Biochemist: The target is the bacterial competence protein TfoX, or one domain of it: MKNLGPKSREWLASVGVHSWDDVARLGVVETYKMVKEAYPEKVTLNMLYGLQAGLLEIPWNELPQDIKDELKRQVEEM

The starting binder is an antibody Fv: VH: QVQLVQSGAEVAKPGTSVKLSCKASGYTLTYGGGQWVKQRPGQGLEWIGTILTVNGITGYAQKFQGKATLTADKSSKTVYMHLSSLASEDSAVYYCARYMQDYGKIQFYWGQGTSVTVSS VL: DIVMTQSHLSMSTSLGDPVSITCKASQDIGTSVAWYQQKPGQSPRRLIYSASSRAIGVPDRFTGSGAGTDFTFTISSVQAEDLAVYYCQQNYTFHSTFGGGTKLEIK

Co-folded model of the target and the binder:
């Protein structure tokens, strides 16, 4: 998975996510929840935003705030 | 090298339509989100809309709702803008701008622009 | 839509002098601002993104600052090749908007 750091790729791999196709199939929020559950002290909302930016092919630090706000809302729904 | 190549100049009659294209070449990783920008002679940049090429999601400026329609073809790395019901105020240069990645570097590129002239 | 206002349509400066161009947002947009340079007859070029980050290959004399509603683009020492129109753009929302542009002229 290009555009991810080695730690992020390692964490994603540990939950069975090896490609951007895997992320697209599972969905960004579900992928984030799986990795957050596996590494609750390491994984932050930056992983959520990075997954979305990677799927959208935008630099993660240029992801529009309204998109980030919607993702955060979805993750916070229990 | 990485380039955005836009389609050639258009001359069209009022009330007709045109379809402009913007093709990415030379980048190795992925599609980028495609922005379209209007510039009338001697005037500023005007955001028309953006298409996310991965999933086809679009957003348009209010002024261009119903005027512009953005589509993408991932296989050809091309984004399109269809302009309908052409009028004299649609005469402008139209730019596309996209994020593209070349050997791990993500940059924001602009096409050369396409001139559209609506003549009566 | 978020309105981006560049209050000066043009500014005059001398070679080697600093110049600052301002942009005001109609609401708090954090640091979600980019700055573009358009030289006569050319396509725009992004110089600054995220309010203060220089794009790759942009000379150090170009800087950006600000957060919230007030943003500034600065050229520390104007060169002849810096004659252009400069635009701000907000990327806070997916529905983006440009400022009206500020033309830089040299006395």

Where do they meet?

Structural biologist: Mainly along target residues Leu55 to Asp66, a stretch of helix and loop, with Lys2 and Asn3 alongside. Numbering is sequential within each chain, without an antibody scheme. All structures and outcomes here are computed, so experiments might show something different.

Biochemist: The first step is heavy-chain Y31L+Q101G. Tyr31 hydrogen-bonds to target Glu57 through backbone, and Gln101 bonds to target Asn3.

Structural biologist: Predicted binding is weaker, with no reliable placement of the antibody. Glycine cannot supply glutamine's side-chain bond, but either replacement could be responsible.

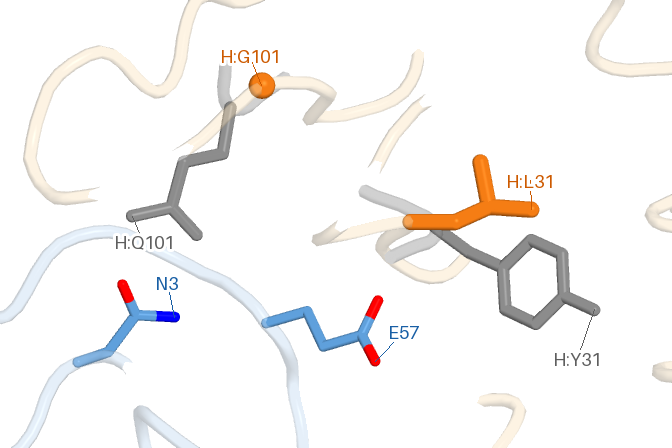
Heavy-chain Y31L+Q101G near target Asn3 and Glu57, with old side chains gray, new ones orange and target residues blue. These views use one predicted model apiece and draw its polar contacts as dashes; some don't hold up in repeat predictions, and the text doesn't count them.

Biochemist: What about light-chain T93L? That CDR-L3 threonine rests against target Asp66.

Structural biologist: Predicted binding is far weaker, and the docking becomes uncertain. A larger, wholly nonpolar side chain probably fits poorly beside the carboxylate.

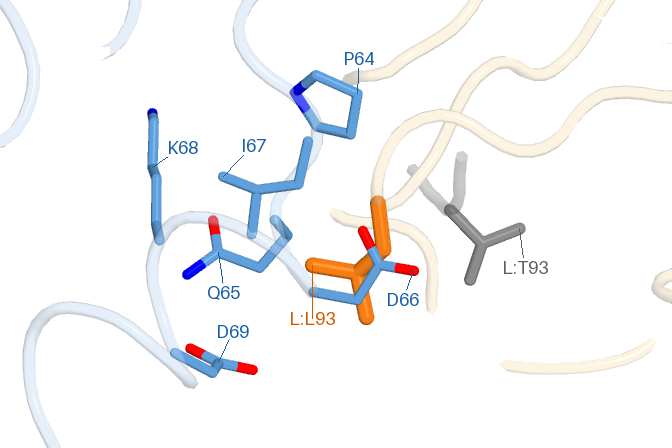
Light-chain T93L overlaid on the earlier pose, near target Pro64 through Asp69.

Biochemist: Take heavy-chain L29D with light-chain N91A. Leu29 lies against target Lys2, while Asn91 grazes target Pro64 and Gln65.

Structural biologist: Predicted binding is about the same, so the start remains the current lead. Asp29 forms a salt bridge with Lys2, and Ala91 just brushes Pro64. The charge pair may merely compensate for lost packing.

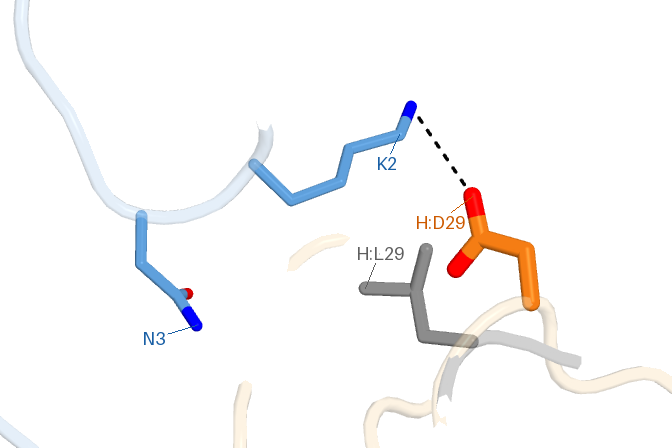
Heavy-chain L29D beside target Lys2 and Asn3.

Biochemist: And heavy-chain G32D+I106Q? Gly32 skims target Glu57, and Ile106, in CDR-H3, sits on target Pro59.

Structural biologist: The pair gives much weaker predicted binding and no dependable pose. Aspartate might repel Glu57, or glutamine might cover the proline poorly.

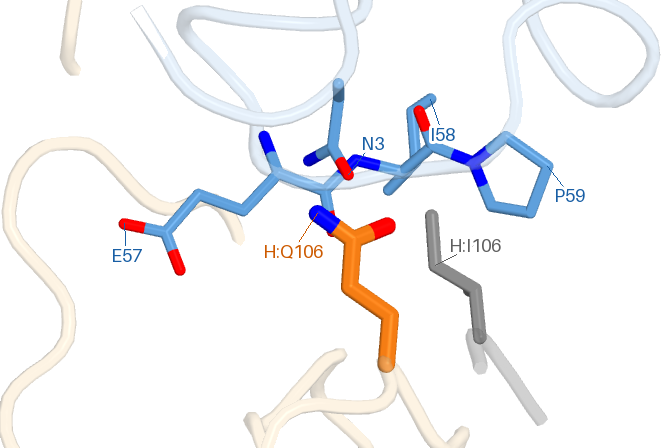
Heavy-chain I106Q near target Asn3, Glu57, Ile58 and Pro59.

Biochemist: Heavy-chain Y99M replaces a CDR-H3 tyrosine that contacts target Ile58, Pro59 and Glu62 and hydrogen-bonds to that glutamate.

Structural biologist: Predicted binding is far weaker, leaving the complex ill-defined. Methionine lacks both the flat ring and the hydroxyl, which likely serve the nonpolar patch and the acid together.

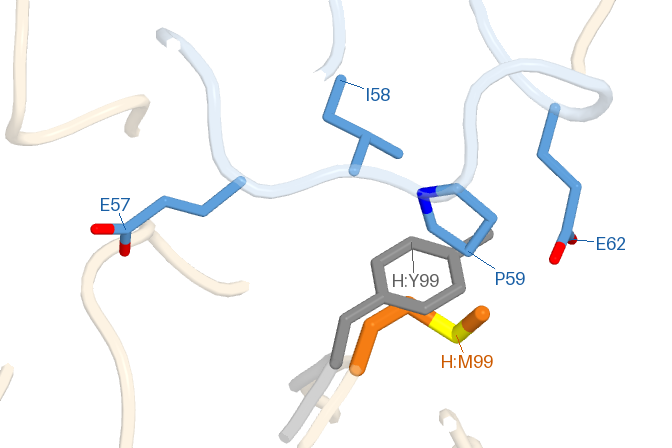
Heavy-chain Y99M overlaid on the earlier pose, with target Glu57, Ile58, Pro59 and Glu62.

Biochemist: Heavy-chain L52I+T53E+Y99S changes that tyrosine along with CDR-H2, where Leu52 meets target Leu56 and Thr53 has no lasting contact.

Structural biologist: Again predicted binding is far weaker, without a trustworthy pose. Losing Tyr99 could suffice, since serine cannot span the same surface, though the other replacements may contribute.

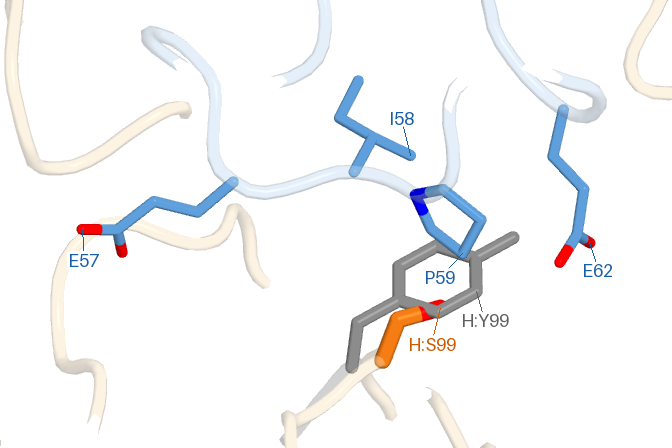
Heavy-chain Y99S overlaid on the earlier pose, with target Glu57, Ile58, Pro59 and Glu62.

Biochemist: How does light-chain N91M fare, given Asn91's marginal contact with target Pro64 and Gln65?

Structural biologist: It has weaker predicted binding. Met91 only grazes Pro64, as alanine does, so the contacts don't explain the drop.

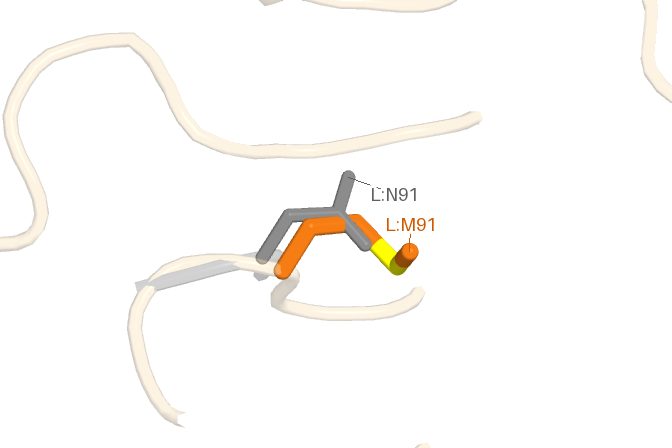
Light-chain N91M, with no target residue close enough to draw.

Biochemist: Heavy-chain I106V shortens the side chain on target Pro59.

Structural biologist: Predicted binding is essentially unchanged, and the current lead stays. Valine still reaches Pro59, suggesting that isoleucine's extra carbon adds little.

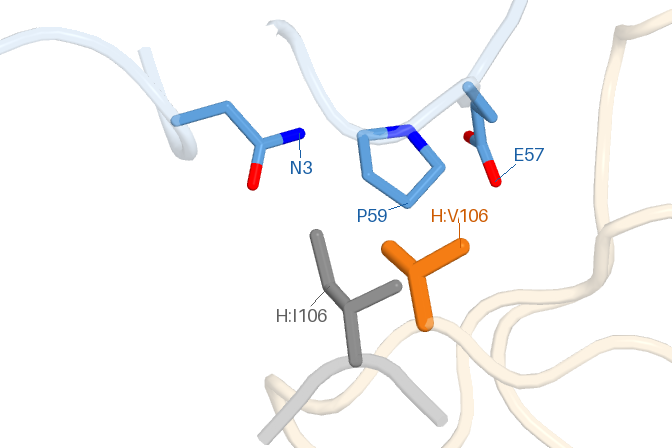
Heavy-chain I106V near target Asn3, Glu57 and Pro59.

Biochemist: Consider heavy-chain T30N+Y31F with light-chain T93S. Thr30 brushes target Glu57, Tyr31 has its backbone bond there, and Thr93 contacts target Asp66.

Structural biologist: Predicted binding comes out weaker. Asn30 and Phe31 only skim Glu57, while Ser93 hydrogen-bonds to Asp66. Heavy-chain Gln101 gains packing on target Lys2, and light-chain Phe94 on target Ile67. These gains apparently fail to offset the lost Glu57 bond or threonine packing.

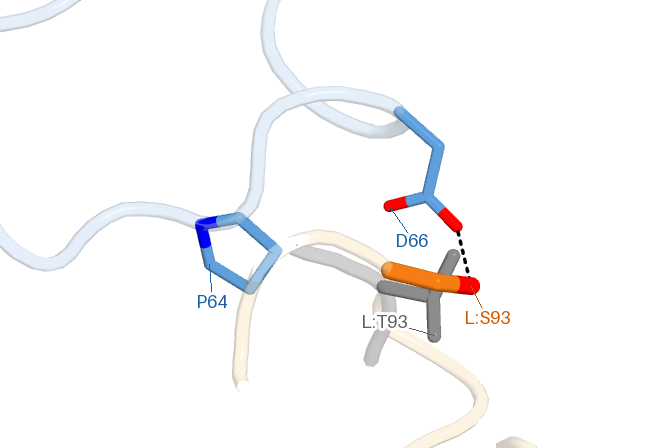
Light-chain T93S beside target Pro64 and Asp66.

Biochemist: Now heavy-chain Y31F with light-chain Y92F. Tyr31 has that Glu57 bond; Tyr92 lies on target Gln65 and pairs its backbone with those of Gln65 and Asp66.

Structural biologist: Predicted binding is weaker, and the arrangement is uncertain. Two hydroxyls disappear together, so neither can be singled out.

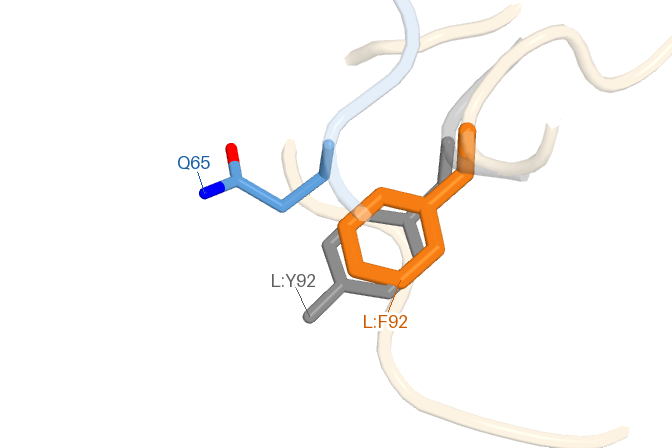
Light-chain Y92F beside target Gln65.

Biochemist: What of heavy-chain T30S with light-chain F94P? Thr30 hardly touches target Glu57, and Phe94 makes a backbone hydrogen bond to target Asp66.

Structural biologist: Much weaker binding is predicted, with no settled pose. Proline is the likelier cause, since it lacks a backbone NH and constrains the loop, but it isn't tested alone.

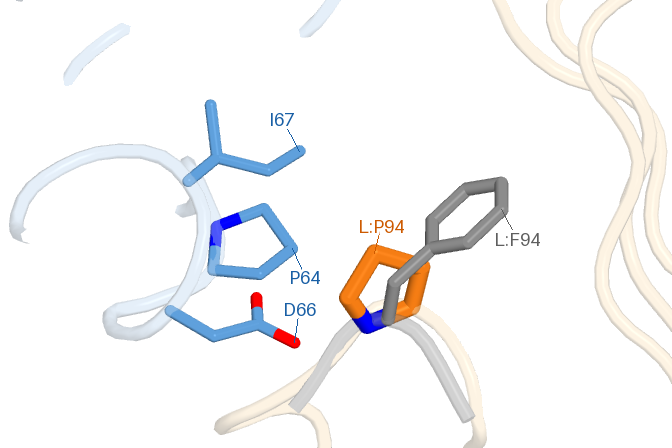
Light-chain F94P overlaid on the earlier pose, near target Pro64, Asp66 and Ile67.

Biochemist: Heavy-chain I106Y puts an aromatic ring where isoleucine meets target Pro59.

Structural biologist: Predicted binding is stronger, and this becomes the current lead. Tyr106 spreads across target Glu57, Ile58 and Pro59 and hydrogen-bonds to target Asn3. Its broad ring and polar tip seem to suit this mixed surface.

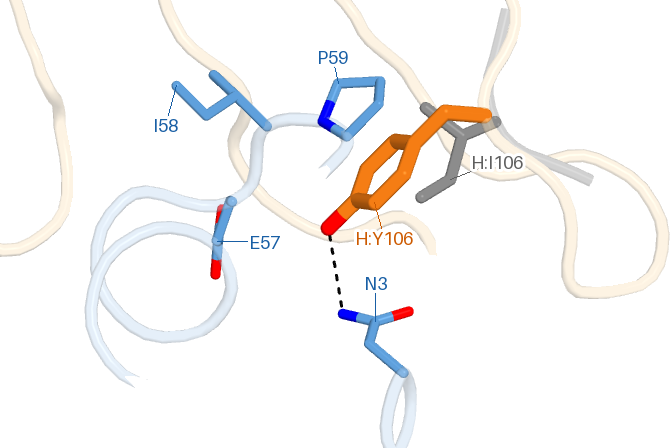
Heavy-chain I106Y with target Asn3, Glu57, Ile58 and Pro59.

Biochemist: From there comes heavy-chain Y106L with light-chain Y92N, replacing that tyrosine and the one lying on target Gln65.

Structural biologist: Predicted binding is far weaker. Leu106 touches Ile58 and Pro59 but loses Asn3 and Glu57. Asn92 keeps the backbone pairing without the Gln65 packing. Both losses plausibly matter.

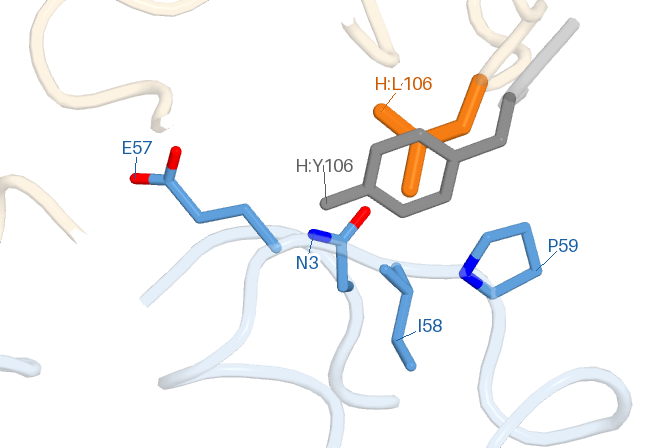
Heavy-chain Y106L with target Asn3, Glu57, Ile58 and Pro59.

Biochemist: And light-chain Y92F alone, at the residue pairing with target Gln65 and Asp66?

Structural biologist: The predictions give weaker binding. Phe92 retains its Gln65 contacts but loses the Asp66 backbone bond, perhaps through a small loop shift. That happens even as heavy-chain Tyr31 gains packing and a hydrogen bond at target Asp21, and light-chain Asn91 bonds to target Glu62.

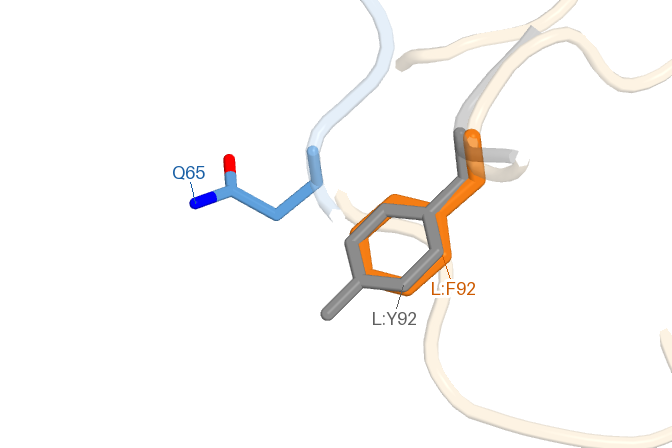
Light-chain Y92F next to target Gln65.

Biochemist: Heavy-chain Y31F+Y106R with light-chain Y92R changes the tyrosines at target Glu57, at Asn3 and Glu57 through Pro59, and at Gln65 and Asp66, respectively.

Structural biologist: Predicted binding is far weaker, and no credible pose emerges. Despite the nearby acids, arginines may be poor substitutes for packed rings, though the replacements can't be separated.

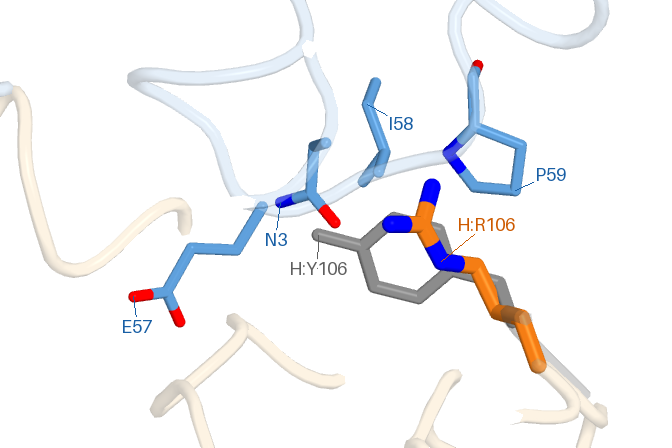
Heavy-chain Y106R overlaid on the earlier pose, with target Asn3, Glu57, Ile58 and Pro59.

Biochemist: What about heavy-chain G33L+Y103D? Gly33, in CDR-H1, lightly brushes target Leu56, Glu57 and Ile58; Tyr103 makes no consistent contact.

Structural biologist: With stronger predicted binding, this is now the current lead. Leu33 nestles against Leu56, and their backbones hydrogen-bond. Heavy-chain Tyr31 gains a bond to target Asp21 and packing on target Ala24 and Leu55. Asp103 stays clear of the target, so leucine filling a gap is the likelier explanation, though it isn't isolated.

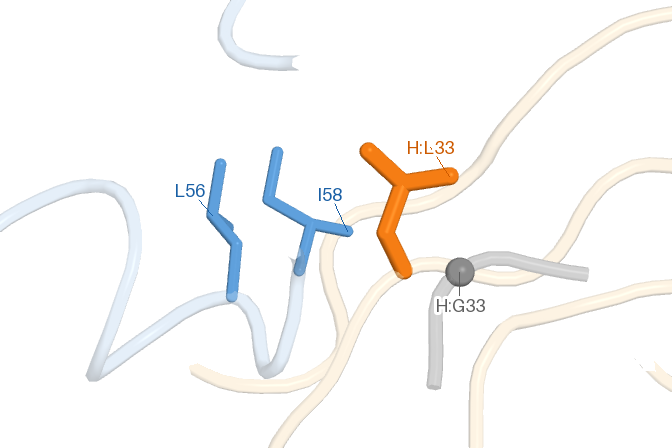
Heavy-chain G33L beside target Leu56 and Ile58.

Biochemist: Light-chain T93S, on its own, removes a methyl from the residue against target Asp66.

Structural biologist: Predicted binding is weaker, although Ser93 hydrogen-bonds to Asp66. Taken with the leucine result, this suggests that threonine's compact, branched shape matters more than that bond.

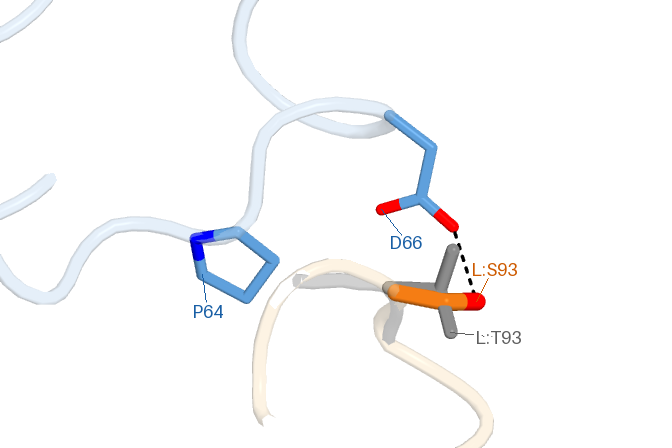
Light-chain T93S near target Pro64 and Asp66.

Biochemist: Take heavy-chain Y31F+G34V+L52I. Tyr31 now bonds to target Asp21 and Glu57 and rests on Ala24 and Leu55. Gly34 has no steady contact, and Leu52 touches target Leu56.

Structural biologist: Predicted binding is stronger, making this the current lead. Phe31 gives up those bonds and settles against target Trp20, Ala24 and Leu55, a nonpolar patch. Ile52 keeps Leu56, and Val34 makes no lasting target contact. Heavy-chain Tyr106 gains a bond to Glu57, while light-chain Ser50 loses one to target Asn61. Tighter hydrophobic packing may explain the gain, but no replacement earns it alone, and Y31F also appears in combinations predicted to bind more weakly.

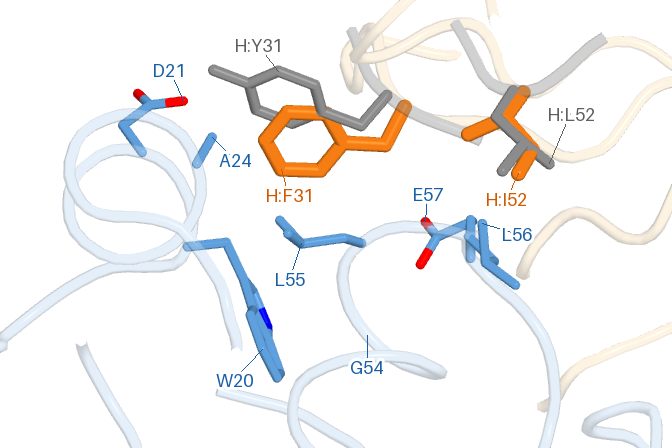
Heavy-chain Y31F+L52I with target Trp20, Asp21, Ala24 and Gly54 through Glu57.

Biochemist: Which design is best overall?

Structural biologist: That one, with a confidently modelled interface and far stronger predicted binding than the start. It carries heavy-chain Y31F+G33L+G34V+L52I+Y103D+I106Y and an unchanged light chain: VH: QVQLVQSGAEVAKPGTSVKLSCKASGYTLTFGLVQWVKQRPGQGLEWIGTIITVNGITGYAQKFQGKATLTADKSSKTVYMHLSSLASEDSAVYYCARYMQDDGKYQFYWGQGTSVTVSS VL: DIVMTQSHLSMSTSLGDPVSITCKASQDIGTSVAWYQQKPGQSPRRLIYSASSRAIGVPDRFTGSGAGTDFTFTISSVQAEDLAVYYCQQNYTFHSTFGGGTKLEIK

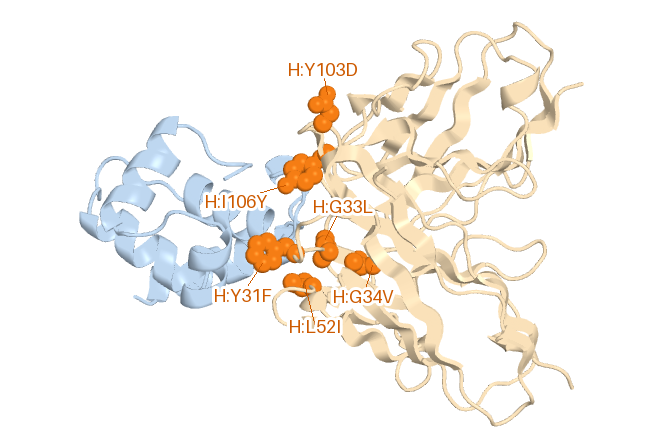
The final complex, with the target pale blue, the binder pale orange and side chains that differ from the start as orange spheres.

Biochemist: So what does this target want from a binder?

Structural biologist: The predictions favor tyrosines at heavy-chain 99 and 106, covering target Ile58 and Pro59 while hydrogen-bonding to Glu62 and Glu57. They also favor, as a group, nonpolar side chains at heavy-chain 31, 33 and 52 against target Trp20, Ala24, Leu55 and Leu56.

In the light chain, the favored design surrounds target Glu62 with Arg46 for a salt bridge, Tyr49 for packing, and Ser50 and Asn91 for hydrogen bonds. Tyr92, Thr93 and Phe94 hold target Gln65 through Ile67 by backbone bonds and close fit.

The predictions argue against removing heavy-chain Tyr99, altering light-chain Tyr92, resizing Thr93, or putting methionine at light-chain 91 and, less certainly, proline at 94. An added salt bridge or hydrogen bond is not enough to strengthen predicted binding here when packing is given up for it.